# A nanobody against a cupin barrel, side chain by side chain

Let's begin with the starting design, a nanobody set against a Cupin 2 conserved barrel domain-containing protein. All structures and binding effects here were predicted by computer, not measured.

Starting nanobody: QVQLQESGGGLVQAGGSLRLSCAASGSTFDKNSMGWYRQAPGKQREFVAISERGGINYAGSVKGRFTISRDNAKNTVYLQMNSLEPEDTAVYYCNVNEVLETYWGQGTQVTVSA

Target: MKVYNIKEMIGGWYIGNFEPSVYKTETFEVSLKNHPKGEVWPKHYHKEATEINLIVKGEMNLNNISLKAGDIFIIDKMEVVDPDFLEDCLIVCVKVPSVLGDKYIVSR

Predicted complex (target, then binder):
Amino acid sequence: MKVYNIKEMIGGWYIGNFEPSVYKTETFEVSLKNHPKGEVWPKHYHKEATEINLIVKGEMNLNNISLKAGDIFIIDKMEVVDPDFLEDCLIVCVKVPSVLGDKYIVSR
Amino acid sequence: QVQLQESGGGLVQAGGSLRLSCAASGSTFDKNSMGWYRQAPGKQREFVAISERGGINYAGSVKGRFTISRDNAKNTVYLQMNSLEPEDTAVYYCNVNEVLETYWGQGTQVTVSA
Repeated sequence: MKVYNIKEMIGGWYIGNFEPSVYKTETFEVSLKNHPKGEVWPKHYHKEATEINLIVKGEMNLNNISLKAGDIFIIDKMEVVDPDFLEDCLIVCVKVPSVLGDKYIVSR
Repeated sequence: QVQLQESGGGLVQAGGSLRLSCAASGSTFDKNSMGWYRQAPGKQREFVAISERGGINYAGSVKGRFTISRDNAKNTVYLQMNSLEPEDTAVYYCNVNEVLETYWGQGTQVTVSA
């Protein structure tokens, strides 16, 4: 058995095609994300990856859909998302496959 | 325990510039996202800027005027504020967003006079 800590990981990314990683693979990537209330990211999409998210704590709106702790949502390739964090959110994020730089910003 | 100390605030005329600093101790600073937030009198704390491994982002109201940067050797994050407006008047807070906990500084006052 090998034991690691999330504090050793960059940006909460602990599995995927990068370093450091506790399991290096191109097949998928996994992170634990902490988003403080009001954190802003522009509208974006992914060309290569499907993104699968579990909300562990918190509440958010995504594309006018209310999501809360326990909800699992899937963002398909090319699907544009615009997250709005209504309170501090803790989210497990899985992307399939693990592709660096697969985030594209949408012009308004 | 993570400790954050902001500095560089002050009084400046509209159109002026300030550079804020936030020194961190007790965190793996280069492994975590860091950000700047601000709180104007009578308002809720609002997002200003974030820096993480995947990129940098700004609030729409400051984009093109403010620049976030890091010096990992000094465990310090900066906010360069140009073309300041009276609406930028607020207490500015930095944070370090570790995965399991967010740590906040005590804040530094920025006042922009007309």

With each chain numbered sequentially, the nanobody's CDR1 met the target's E8 to G11 through K31. CDR2 and framework residue F47 lay along the target's E39 to P42 loop, while R53 reached over to its I10. CDR3 covered the target's I6, L32, N34 and P36. Every substitution we'll discuss was made in the nanobody, on the running best, initially this design.

## Trial 1: V99T and E101S

Together, V99T and E101S were predicted to destabilize the complex greatly. In CDR3, V99 had rested on the target's I6 and L32, while E101 only grazed its N34. No reliable pose emerged. A hydroxyl may have suited that greasy patch poorly, but we can't separate the two substitutions.

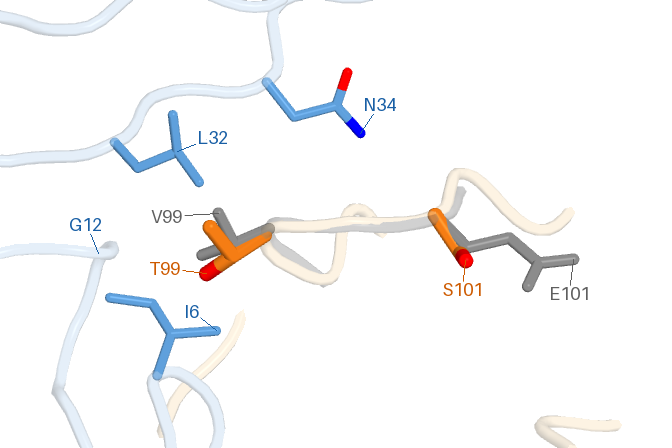
V99T and E101S near the target's I6, L32 and N34, with old side chains gray, new ones orange and target residues blue. Here and below, any dashes link polar atoms that lie close in one sampled model; the text counts only contacts that most of the models share.

## Trial 2: K31L and E101S

With K31L and E101S, predicted binding was far weaker than the running best's. K31 had lain against the target's E8 and I10 and made a backbone hydrogen bond with its G11. The variant had no dependable pose. Losing a positive charge near E8 might have mattered, though E101S, common to both trials so far, was also suspect.

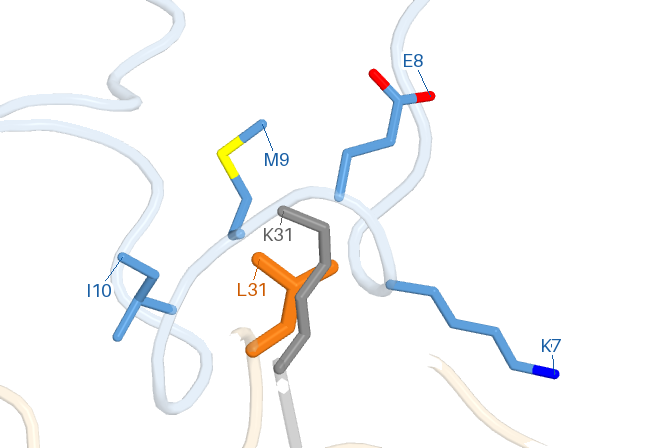
K31L beside the target's K7, E8, M9 and I10.

## Trial 3: I50V and N97F

The binder with I50V and N97F was predicted to fall far short of the running best. I50 had touched the target's E39 and W41, and N97 had hydrogen-bonded to its N34, both side chain and backbone. Phenylalanine's side chain cannot make those bonds, but without a trustworthy pose the cause stayed open.

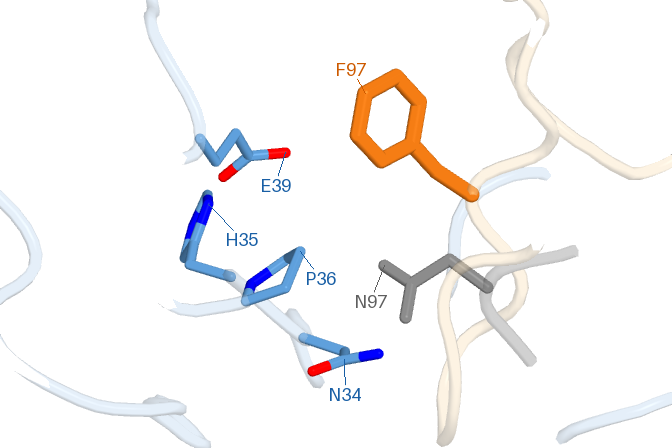
N97F among the target's N34, H35, P36 and E39.

## Trial 4: I50V

On its own, I50V left predicted stability about unchanged. The shorter side chain lost the target's E39 but kept W41, and the nanobody's K31 gained a hydrogen bond to the backbone of the target's E8. That points to N97F as the likely problem in trial 3. We stayed with the starting design.

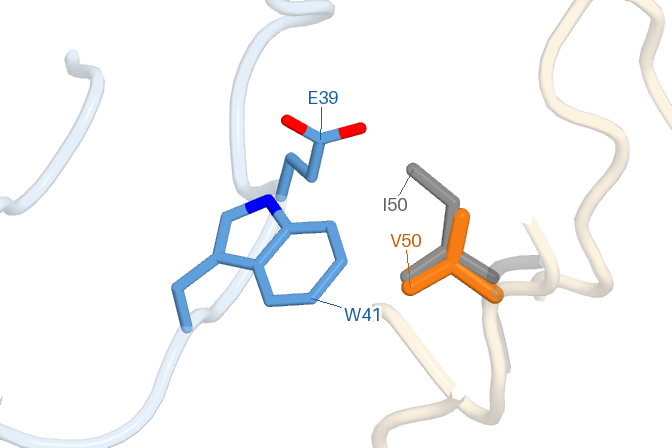
I50V next to the target's E39 and W41.

## Trial 5: G55L and N57F

G55L with N57F gave weaker predicted binding than the running best. In CDR2, G55 had merely brushed the target's W41, while N57 hydrogen-bonded to the backbone of its V40 and leaned on W41 and P42. The new pose was uncertain. Losing that bond, or the glycine's flexibility, could have been responsible.

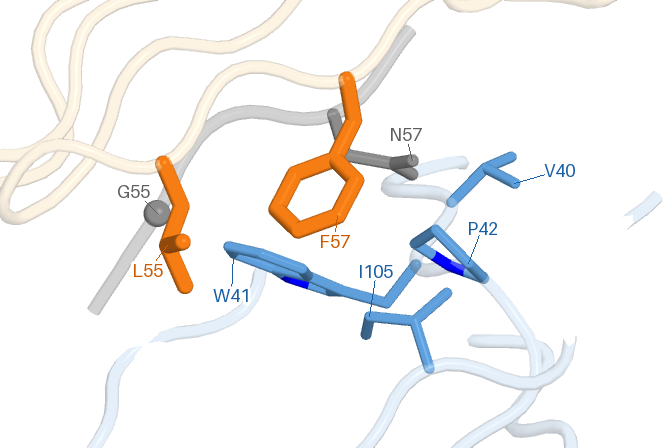
G55L and N57F near the target's V40, W41 and P42.

## Trial 6: K31M and I50Y

The binder with K31M and I50Y was predicted to underperform the running best. Methionine removed the charge near the target's E8, and tyrosine added bulk where I50 had met its E39 and W41. Either could have hurt, and there was no convincing pose to tell us which.

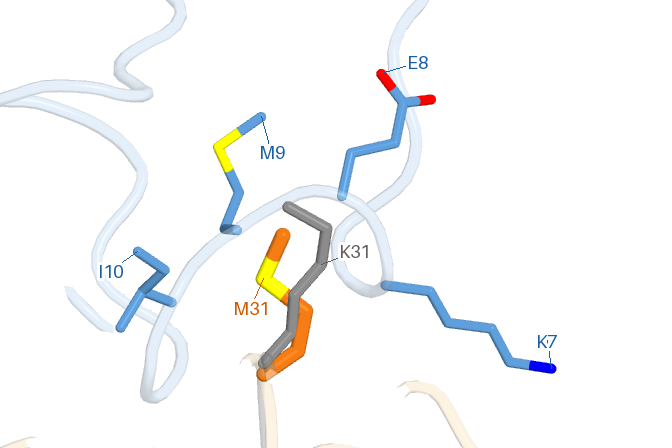
K31M beside the target's K7, E8, M9 and I10.

## Trial 7: N97L

N97L left the modelled complex about as stable as before and was not kept. Leucine gave up the hydrogen bonds to the target's N34 but still touched P36, and the nanobody's Y37 gained a bond to the backbone of the target's K37. So the N34 bonds looked replaceable, and phenylalanine's trouble may have been its bulk.

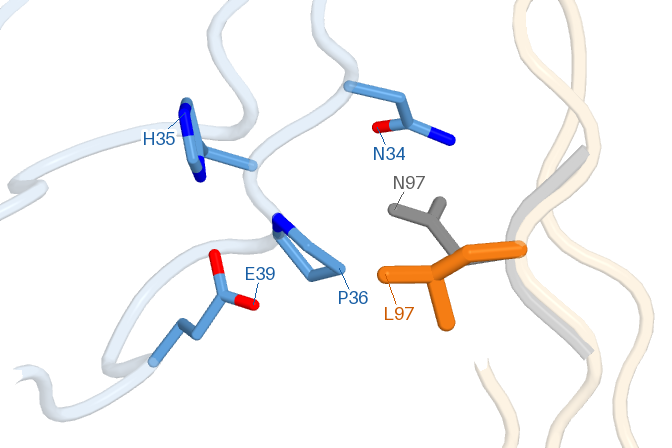
N97L among the target's N34, H35, P36 and E39.

## Trial 8: E52W and R53F

E52W with R53F gave stronger predicted binding and became the running best. E52 had touched the target's W41; tryptophan covered both W41 and P42, while the nanobody's N57 lost touch with W41. F53 sat on the target's I10, as arginine had. Aromatic rings plausibly suited these nonpolar surfaces better than charged groups, though the credit belongs to the pair.

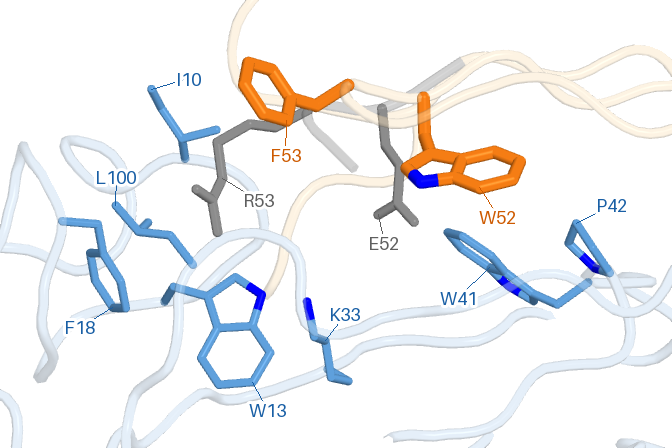
E52W and R53F with the target's I10, W41 and P42.

## Trial 9: I50H and V99H

The binder with I50H and V99H was predicted to trail the running best by a wide margin. Polar rings replaced nonpolar side chains facing the target's E39 and W41 at one site, and its I6 and L32 at the other. That mismatch may have been the cause, but the pose could not be trusted.

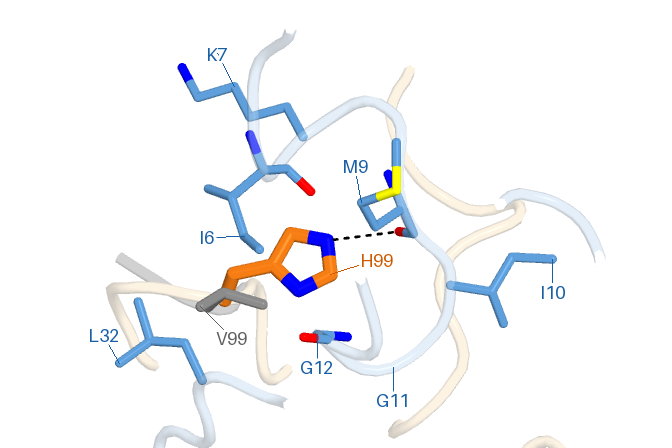
V99H near the target's I6, G12 and L32.

## Trial 10: G54E

G54E made little difference to predicted stability and was set aside. Neither glycine nor glutamate at this CDR2 position kept steady contact with the target, which probably explains the indifference.

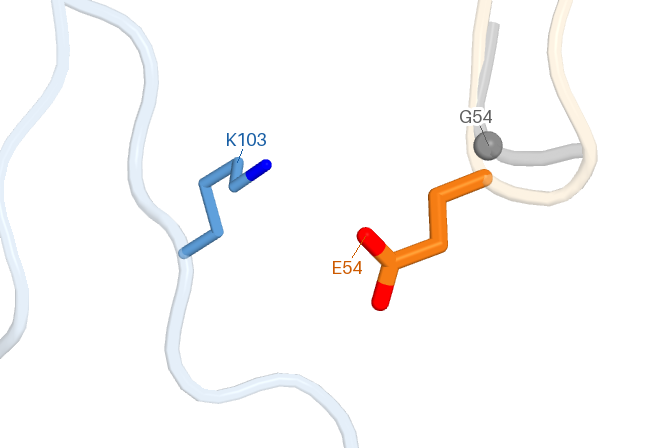
G54E shown with the target's K103.

## Trial 11: S33D

S33D was roughly equivalent to the running best in predicted binding and was not adopted. This CDR1 serine had no lasting contact, whereas aspartate put a negative charge near the target's E39. Meanwhile the nanobody's K31 picked up the target's M9. Any repulsion was apparently mild or offset.

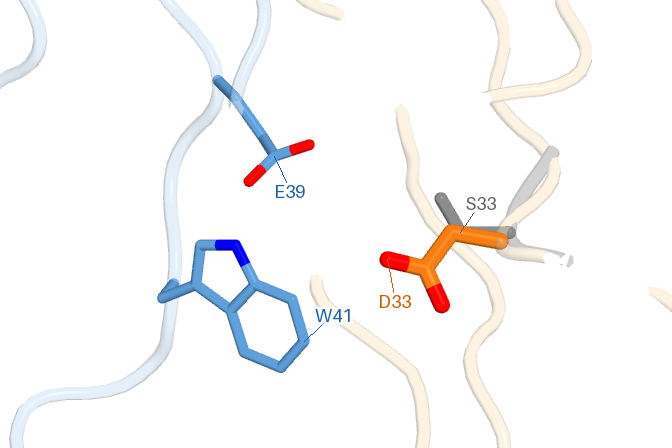
S33D near the target's E39 and W41.

## Trial 12: V99P

The binder with V99P was predicted to outbind the running best, and took its place. Valine had touched the target's I6 and L32; proline touched I6 and G12, and the nanobody's L100 took over L32. Proline kept the patch nonpolar and may also have stiffened CDR3 in a useful shape.

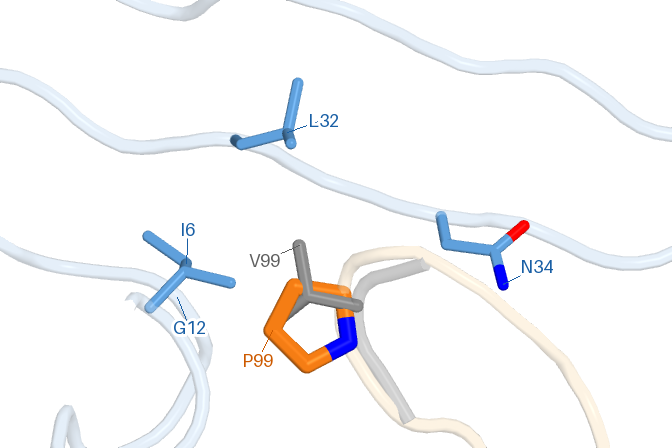
V99P among the target's I6, G12, L32 and N34.

## Trial 13: G54E and T102I

G54E with T102I was predicted to stabilize the complex, and both were carried forward. Position 54 still made no steady contact. In CDR3, T102 had hydrogen-bonded to the target's N34 and touched P36; isoleucine instead nestled against N34, P36 and D88.

The nanobody's neighboring residues adjusted too. N97 let go of the target's N34, P99 gained a backbone hydrogen bond to N34 and a contact with L32, and Y37 reached the target's P36. Since G54E alone had been neutral, T102I probably drove the gain.

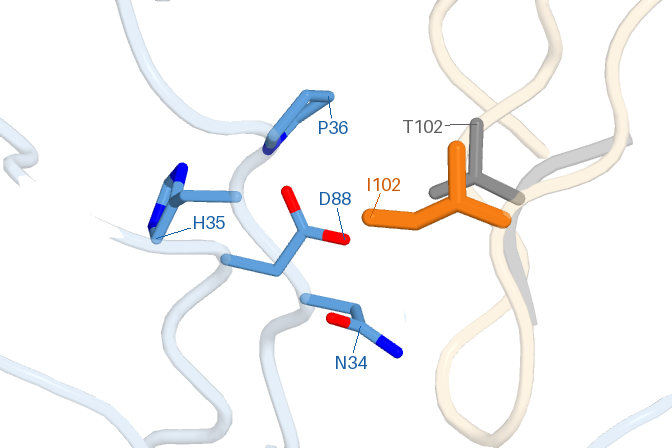
T102I against the target's N34, H35, P36 and D88.

## Trial 14: K31I and I102T

With K31I and I102T, predicted binding was far weaker than the running best's. I31 lost lysine's hold on the target's E8, I10 and G11. Threonine restored the older hydrogen bonds from the nanobody's 97 and 102 to the target's N34, but the P99–N34 and N97–E39 bonds and the Y37–P36 contact disappeared. Both substitutions may have contributed.

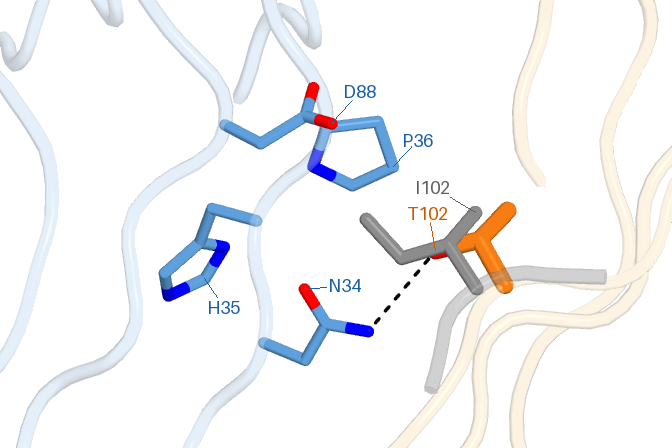
I102T against the target's N34, H35, P36 and D88.

## Trial 15: E98Y

The binder with E98Y was predicted to underperform the running best. This CDR3 glutamate had only skimmed the target's K7 and N34, and tyrosine skimmed just N34. Such faint contacts explain little, though an attraction to K7 may have been lost.

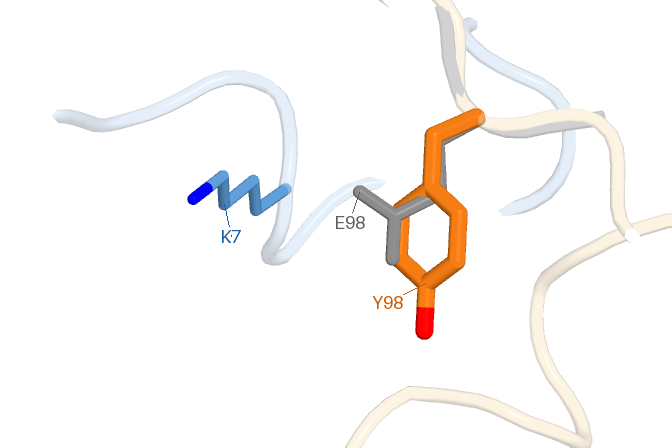
E98Y near the target's K7.

## Trial 16: I102F

I102F was predicted to destabilize the complex greatly. Phenylalanine kept isoleucine's contacts with the target's N34, P36 and D88 and added H35. However, the backbone hydrogen bond to N34 shifted from the nanobody's P99 to E98, and its W104 lost the target's P36. The larger ring probably pushed its neighbors out of place.

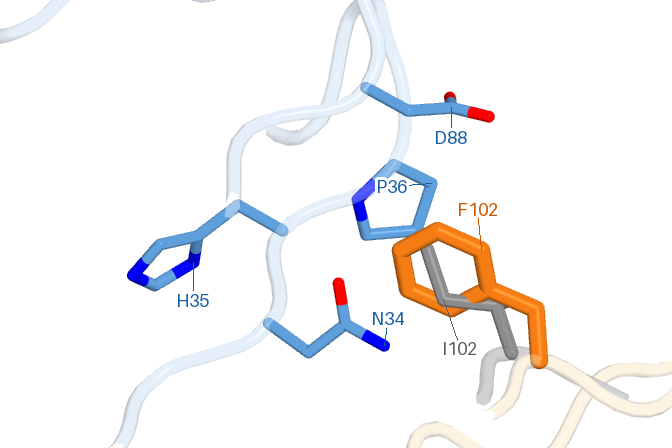
I102F against the target's N34, H35, P36 and D88.

## What the predictions favor

The overall best came from trial 13 and carried E52W, R53F, G54E, V99P and T102I. It was predicted to bind far better than the start, with a confidently modelled interface.

Final nanobody: QVQLQESGGGLVQAGGSLRLSCAASGSTFDKNSMGWYRQAPGKQREFVAISWFEGINYAGSVKGRFTISRDNAKNTVYLQMNSLEPEDTAVYYCNVNEPLEIYWGQGTQVTVSA

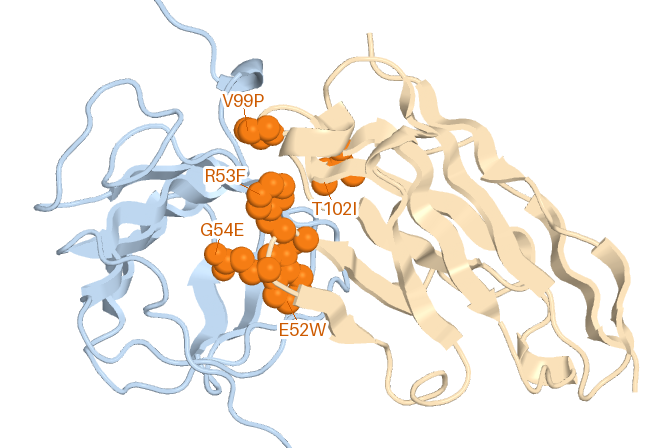
The whole final complex, with the target pale blue, the nanobody pale orange and side chains that differ from the start as orange spheres.

So what does this target want? The predictions favor well-fitted nonpolar side chains on its exposed patches. Along the target's E39 to P42 loop, that means the nanobody's F47, isoleucine or valine at 50, and tryptophan at 52, with N57 bonding to the backbone. F53 arrived with W52 but was not among the final contacts, and position 54 seemed to matter little.

In CDR3, they favor P99 and L100 over the target's I6 patch, and isoleucine at 102 against its N34, P36 and D88, with the nanobody's Y37 and W104 also covering P36. Position 97 accepted asparagine or leucine. K31, beside the target's E8 and I10, looks worth keeping, although it was never changed alone.

The predictions argue against aromatic rings at the nanobody's 98 and 102, and probably at 97. Less certainly, because they came in pairs, they also discourage polar side chains at 99, rings at 50 or 57, and E101S.